# A nanobody against a beta/gamma crystallin domain

Our starting design is a 119-residue nanobody, set against a Streptomyces killer toxin-like beta/gamma crystallin domain-containing protein from an unclassified Amycolatopsis. Every structure here is predicted, and every verdict on binding is computed from those structures rather than measured.

The target sequence: MSIVIPVGVAEATDIVPCAGRDDFLNITVHPINDSSYEQCFANAGVHSVYNKWGNGGAMWLDKFWTGNNRVQWYGDGRWQPENPVDKWVLFSFPGHPGGVRIEQIRIL

The starting nanobody: QVQLVESGGGLVQPGGSLRLSCAASGSIASMDLLGWYRQAPGEQRESVASMKSSGKGFYADSVKGRFTISRDNAKNTVALQMNSLKPEDTAVYYCHAVDVPYDGGEQYWGQGTQVTVSS

In silico complex, binder last:
């Protein structure tokens, strides 16, 4: 079954409490016209990024801390960056004050 | 707005030590992250060490236990102490700073300083 559900196409929802953990992937996101909040992830795989109060709707990524993880995000029709963001990095989006679109985030 | 200038690179024998310093033209006390990256010829730039505003440091597995990141807010400097150097540490080392306010973010890079560990 893992062959049928490879990391790049499978949704593995492993949202965990951030709890001050520096080793977790910590993304700061917001729905349109709403406040930003954090979501944390601990395990390898592809994770959906969705509004915690509802189904669907565009989400915007403000920044993320990779922790002990190598990371890519899916938005605007592609996985990016091509070379995954290294562990222990705070990644930001200069020139994008409202953040960038995000649908999924991947821990490699 | 913030300029970063590295210094302290050079040629060193395996097992030796170097201390890199990065001078900033503006305050580093408010930066969300300070860090050091390196790039060897033909390789992609990789994160080496980083420090959150709390002062807590984080390190790539390849340098953990050998390298130490530190800062001096009064002098607006961030440093990388590199001990037990190996030929694999040969690279251009870059100072990096991230400032991510509510309305956007800025990243700042130095121009780099060469570290060569001769085998």
């Amino acid at each position: 079954m893992s062959i049928v559900i490879p990391v790049g196409v499978a949704e593995a929802t492993d949202i965990v409490p951030c709890a001050g953990r520096d080793d977790f992937l910590n993304i700061t996101v917001h729905p349109i016209n709403d406040s930003s909040y954090e979501q944390c992830f601990a395990n390898a795989g592809v994770h959906s990024v969705y509004n915690k109060w509802g189904n669907g709707g565009a989400m915007w990524l403000d920044k993320f801390w990779t922790g002990n993880n190598r990371v890519q995000w899916y938005g605007d029709g592609r996985w990016q960056p091509e070379n995954p963001v290294d562990k222990w990095v705070l990644f930001s989006f200069p020139g994008h004050p409202g953040g960038v679109r995000i649908e999924q985030i991947r821990i490699l | 707005q913030v300029q970063l200038v590295e210094s302290g690179g050079g040629l060193v024998q395996p097992g030796g030590s170097l201390r890199l310093s990065c001078a900033a033209s503006g305050s580093i006390a408010s930066m969300d992250l300070l860090g050091w990256y390196r790039q060897a010829p033909g390789e992609q730039r990789e994160s080496v060490a980083s420090m959150k505003s709390s002062g807590k440091g984080f390190y790539a597995d390849s340098v953990k236990g050998r390298f130490t990141i530190s800062r001096d807010n009064a002098k607006n400097t961030v440093a990388l102490q590199m001990n037990s150097l190996k030929p694999e540490d040969t690279a251009v080392y870059y100072c990096h700073a991230v400032d991510v306010p509510y309305d956007g973010g800025e990243q700042y890079w130095g121009q780099g300083t060469q570290v060569t560990v001769s085998s």

Numbering runs sequentially along each chain, without an antibody scheme. The binder's CDR2 lies against target Asp22, Trp65 and Trp88, while CDR1 covers Trp65, Val89 and Leu90. CDR3 reaches target Lys63, Leu90 and Ser92, and the framework hydrogen-bonds to Asn83 and Asp86. Each mutant is built on the best design so far, which I call the baseline.

## The target's tryptophans

The way I see it, F58L is a large loss for predicted binding. Binder Phe58, in CDR2, rests against target Asp22, Trp65 and Trp88, and with leucine the complex has no reliable pose. Presumably the smaller, branched side chain cannot replace a flat ring against those tryptophans.

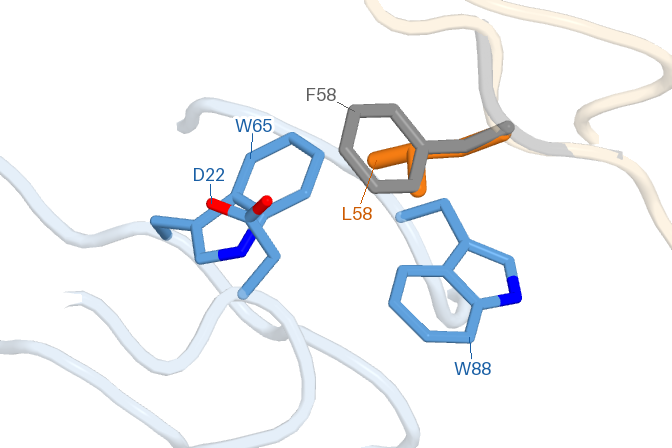
F58L laid onto the earlier pose near target Asp22, Trp65 and Trp88, with the old side chain gray, the new one orange and target residues blue. Dashes in these pictures mark polar contacts in a single prediction; the text counts only contacts that most of the models share.

For F58W, the predicted interface is far worse than the baseline's. Tryptophan keeps an aromatic ring, yet it too yields no dependable pose. I infer that this site cares about size and shape as well as aromatic character.

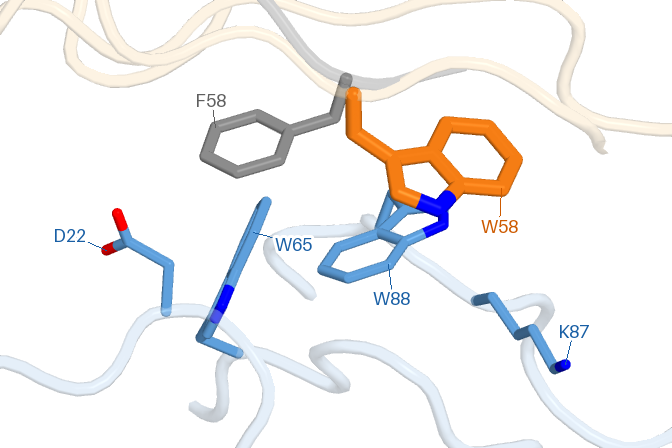
F58W laid onto the earlier pose, with target Asp22, Trp65, Lys87 and Trp88.

With L33M, the modelled complex seems more tightly bound. In CDR1, leucine touches target Trp65, Val89 and Leu90; methionine gives up Trp65 and keeps the rest. Meanwhile, binder Asp103 gains contact with target Pro97, and binder Gln107 with Pro94. The flexible, unbranched chain may let CDR3 settle closer. Met33 joins the baseline.

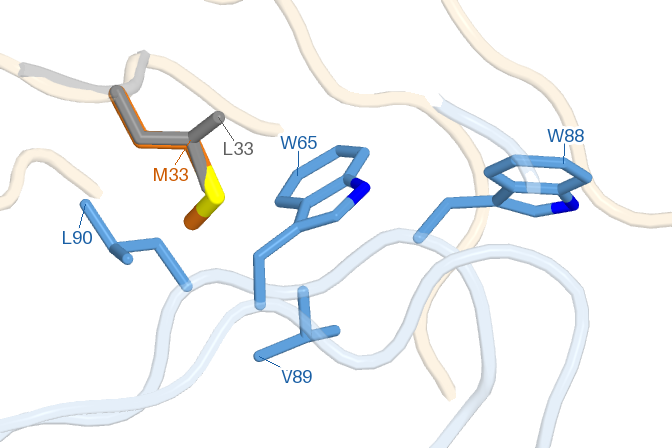
L33M beside target Trp65, Trp88, Val89 and Leu90.

## CDR3 and the edge of CDR2

I read Q107N as a gain for predicted binding. This CDR3 residue hydrogen-bonds to target Ser92 and leans on Pro94, both before and after. The shorter amide may do the same job with less freedom to lose, though the contacts themselves show no reason for the gain. We keep Asn107.

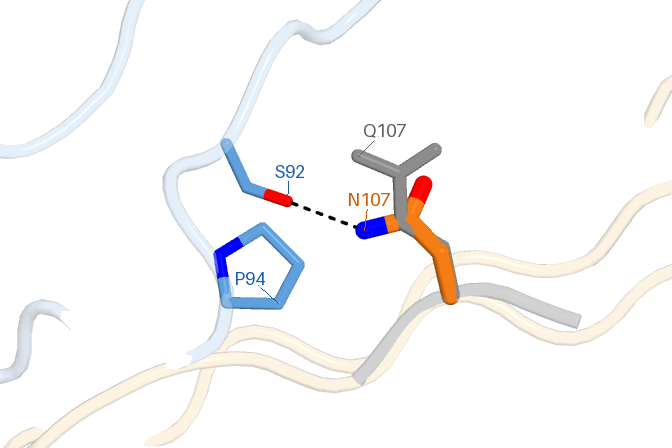
Q107N beside target Ser92 and Pro94.

K56R gives a predicted interface that is likely worse than the baseline's, so lysine stays. Either side chain at this CDR2 position forms a salt bridge with target Asp22. Charge therefore cannot be the whole story, and arginine's broader tip may fit less comfortably.

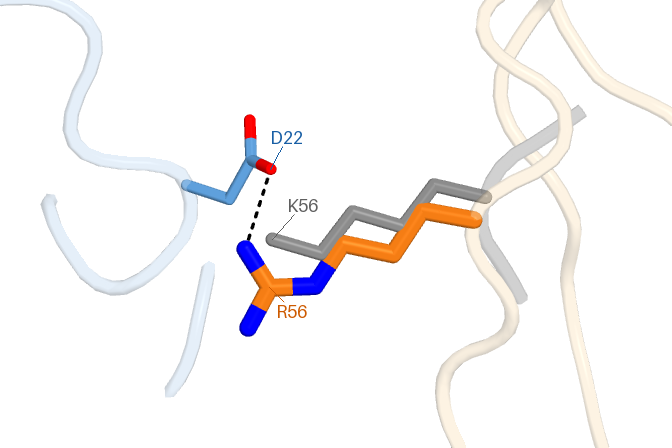
K56R beside target Asp22.

With D103P, the complex seems more tightly bound in the prediction. Aspartate, in CDR3, only grazes target Pro97, whereas proline sits against target His30, Asp62 and Gly98, and binder Gly104 gains a backbone-to-backbone hydrogen bond with Asp62. Elsewhere, binder Tyr59 loses its backbone hydrogen bond to target Trp88, and binder Asp61 loses a salt bridge with target Lys87. Proline may help by stiffening the loop and removing a negative charge near Asp62. It is carried forward.

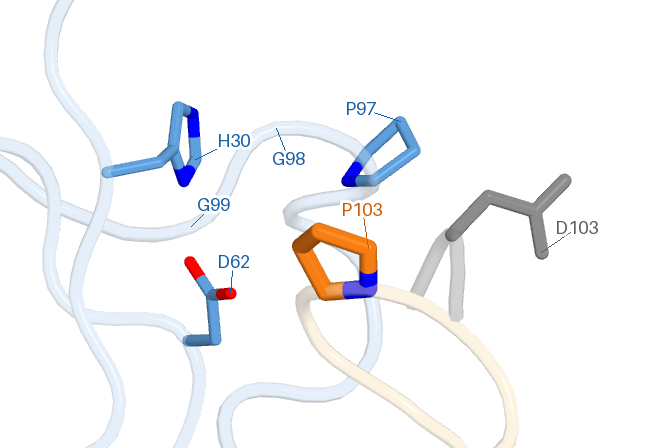
D103P, with the old binder laid onto the new pose, near target His30, Asp62, Pro97, Gly98 and Gly99.

As I see it, S54N is a non-event for predicted binding. Neither serine nor asparagine makes lasting contact with the target from this spot in CDR2, which probably explains the indifference. The baseline keeps serine.

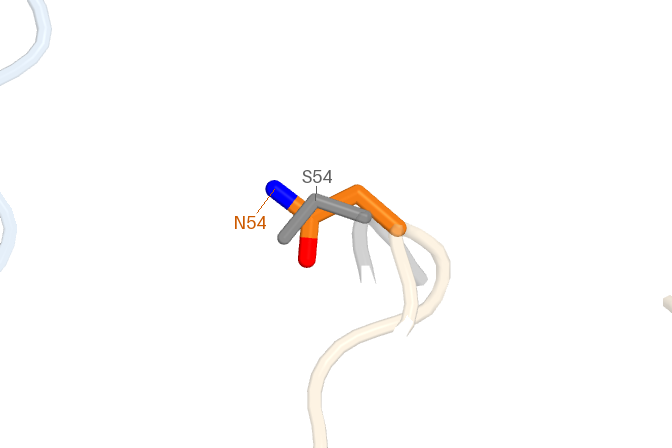
S54N, with no target residue close enough to be drawn.

For V100L, the predicted interface is likely better than the baseline's. Valine, in CDR3, presses on target Lys63, while the longer leucine only brushes Lys63, Leu90 and Ser92. The more telling changes lie elsewhere: binder Tyr59 and Asp61 recover their bonds to target Trp88 and Lys87, and binder Pro103 moves from target His30, Asp62 and Gly98 onto Pro97. I suspect leucine helps through how the binder sits, more than through its own contacts. Leu100 enters the baseline.

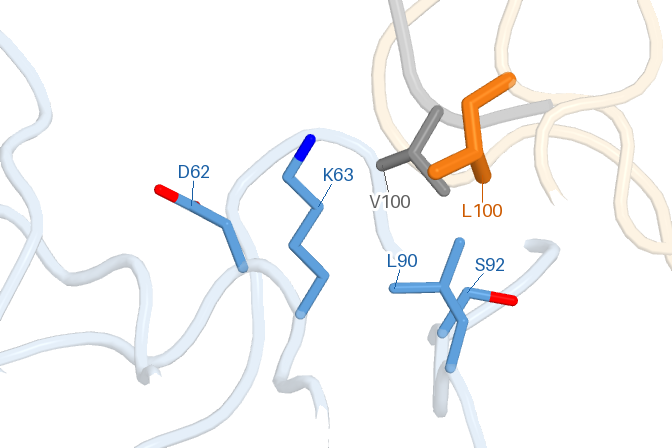
V100L beside target Asp62, Lys63, Leu90 and Ser92.

## CDR1 and CDR2 around Asp22, Trp88 and Leu90

With D32L, the modelled complex seems far more loosely bound. Binder Asp32, in CDR1, makes only glancing contact with target Leu90. Leucine might look like a natural partner there, but no convincing pose emerges. So slight a contact does not explain the result; perhaps aspartate supports the loop's shape.

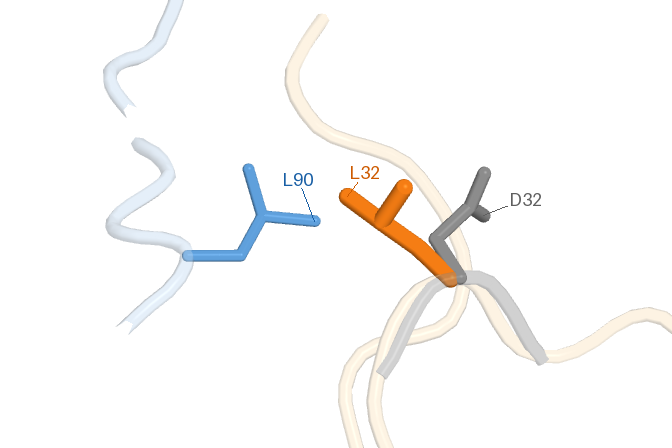
D32L laid onto the earlier pose, with target Leu90.

To my eye, S50T leaves predicted binding about where it was. Serine and threonine both hydrogen-bond from CDR2 to the backbone of target Trp88. The hydroxyl seems to do the work, with room for an extra methyl but no reward for it. Serine remains.

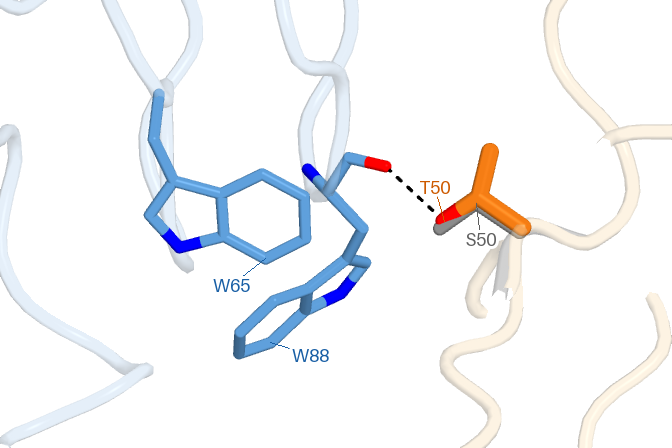
S50T beside target Trp65 and Trp88.

The predicted interface for K56A is far worse than the baseline's. Alanine cannot make the binder lysine's salt bridge with target Asp22, and the pose becomes uncertain. Taken with arginine's milder setback, this suggests that the positive charge matters most and that lysine presents it best.

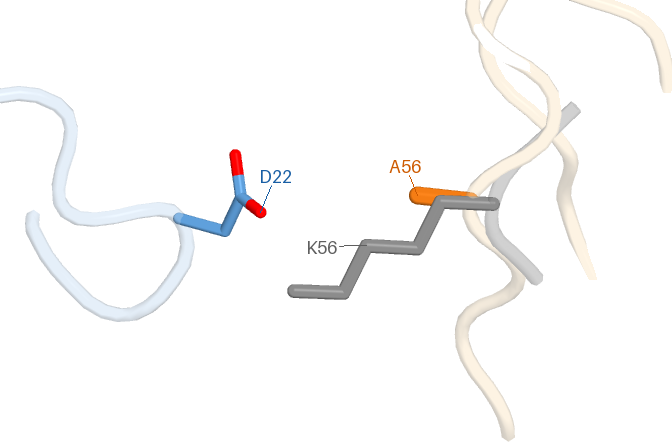
K56A laid onto the earlier pose, with target Asp22.

With M33K, the complex seems much more loosely bound in the prediction. Binder Met33 lies on target Val89 and Leu90, and lysine leaves no trustworthy pose. Both side chains are long and flexible, so the likely trouble is a charge on a greasy patch that accepts leucine and methionine.

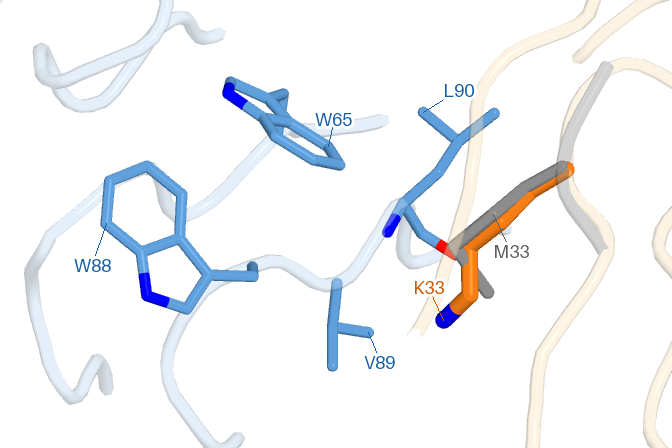
M33K laid onto the earlier pose, with target Trp65, Trp88, Val89 and Leu90.

## The aromatic pair in CDR2

The way I see it, Y59I is a heavy loss for predicted binding. Binder Tyr59 hydrogen-bonds to target Trp88 through its backbone, which isoleucine could in principle also do, yet the mutant finds no settled pose. The contacts leave this unexplained, though the tyrosine side chain may help hold the strand in place.

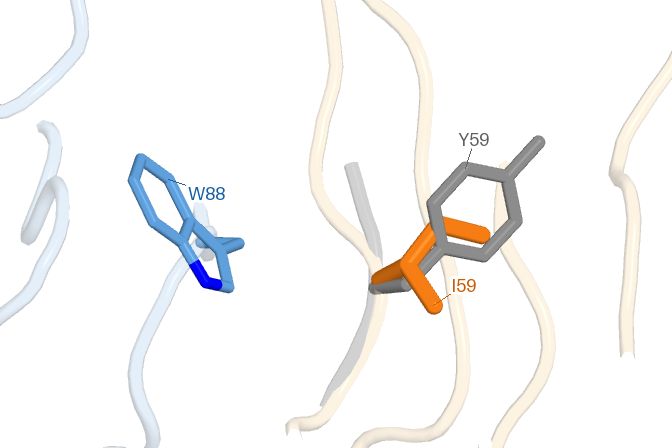
Y59I laid onto the earlier pose, with target Trp88.

F58W, now on the updated baseline, gives a far worse predicted interface. Phenylalanine's fit against target Asp22, Trp65 and Trp88 again gives way to an unreliable pose. The replacements adopted since the earlier attempt have apparently made no room for the larger ring.

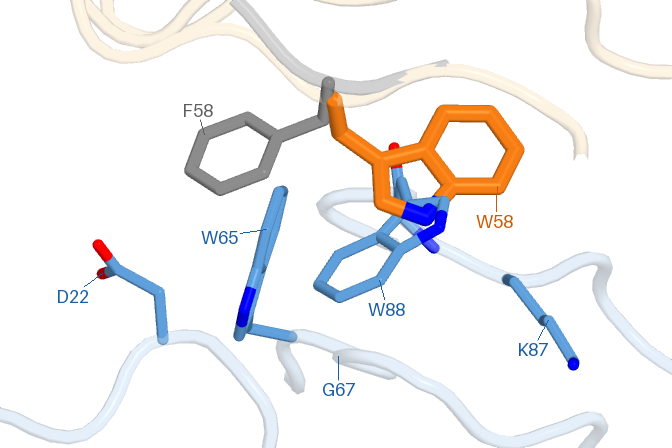
F58W laid onto the baseline pose, with target Asp22, Trp65, Gly67, Lys87 and Trp88.

With Y59R, the modelled complex seems far more loosely bound. The baseline has that backbone hydrogen bond to target Trp88, while the mutant has no credible pose to inspect. Since neither a branched hydrophobe nor a long cation substitutes, I infer that something particular to tyrosine, perhaps its ring, matters here.

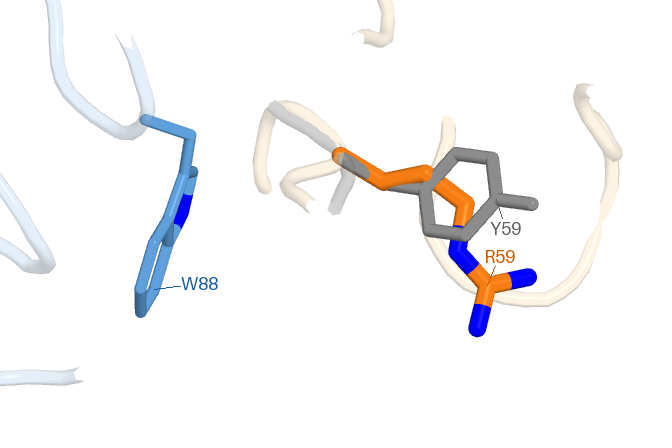
Y59R laid onto the earlier pose, with target Trp88.

## The tip of CDR3

I take P103G as a loss for predicted binding. Proline rests on target Pro97, whereas glycine just skims His96 and Pro97. Binder Leu100 packs more firmly on target Lys63 and Leu90, but binder Val98 loses Leu90. With both aspartate and glycine trailing proline, removing the charge is probably not the whole benefit; the ring's rigidity and nonpolar surface may count too. Proline stays.

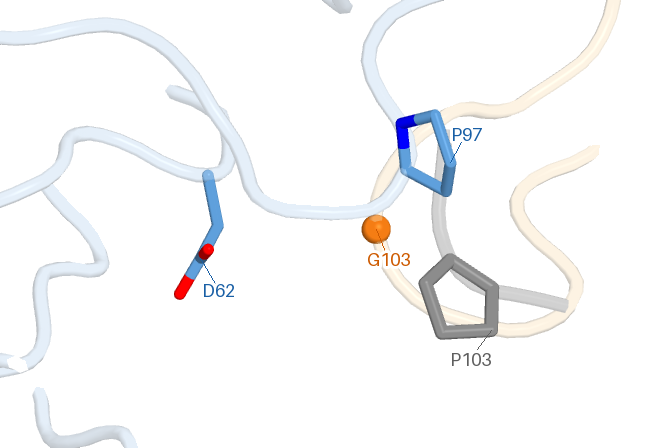
P103G beside target Asp62 and Pro97.

## What this target wants

The best design overall is L33M/V100L/D103P/Q107N. Its modelled interface is confident, and its predicted binding is far better than that of the start.

Its sequence: QVQLVESGGGLVQPGGSLRLSCAASGSIASMDMLGWYRQAPGEQRESVASMKSSGKGFYADSVKGRFTISRDNAKNTVALQMNSLKPEDTAVYYCHAVDLPYPGGENYWGQGTQVTVSS

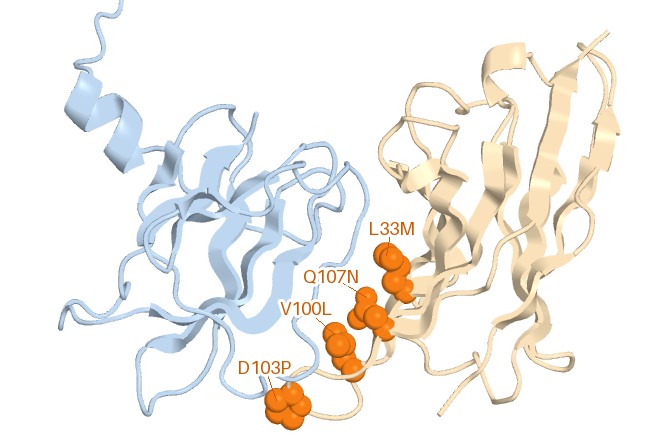
The whole final complex, with the target pale blue, the binder pale orange and side chains that differ from the start as orange spheres.

The predictions favor keeping the binder's CDR2 core intact. That means Phe58 against target Trp65 and Trp88, Tyr59 with its backbone bonded to Trp88, and a small hydroxyl side chain at position 50. Target Asp22 pairs with binder Lys52 and Lys56, and at 56 lysine is preferred to arginine. In the framework, Gln44, Ser47 and Asp61 meet target Asn83, Asp86 and Lys87, though none of them was varied.

Over target Val89 and Leu90, the predictions favor a flexible, uncharged hydrophobe, methionine, at binder position 33. In CDR3, where Val98 also covers target Leu90, they favor leucine at 100, proline at 103 against target Pro97, and a short amide at 107 beside target Ser92 and Pro94.

They weigh against leucine or tryptophan at binder position 58, isoleucine or arginine at 59, lysine at 33, alanine at 56 and glycine at 103. They also warn against swapping binder Asp32 for leucine: a residue that hardly meets the target may still matter to the predicted complex.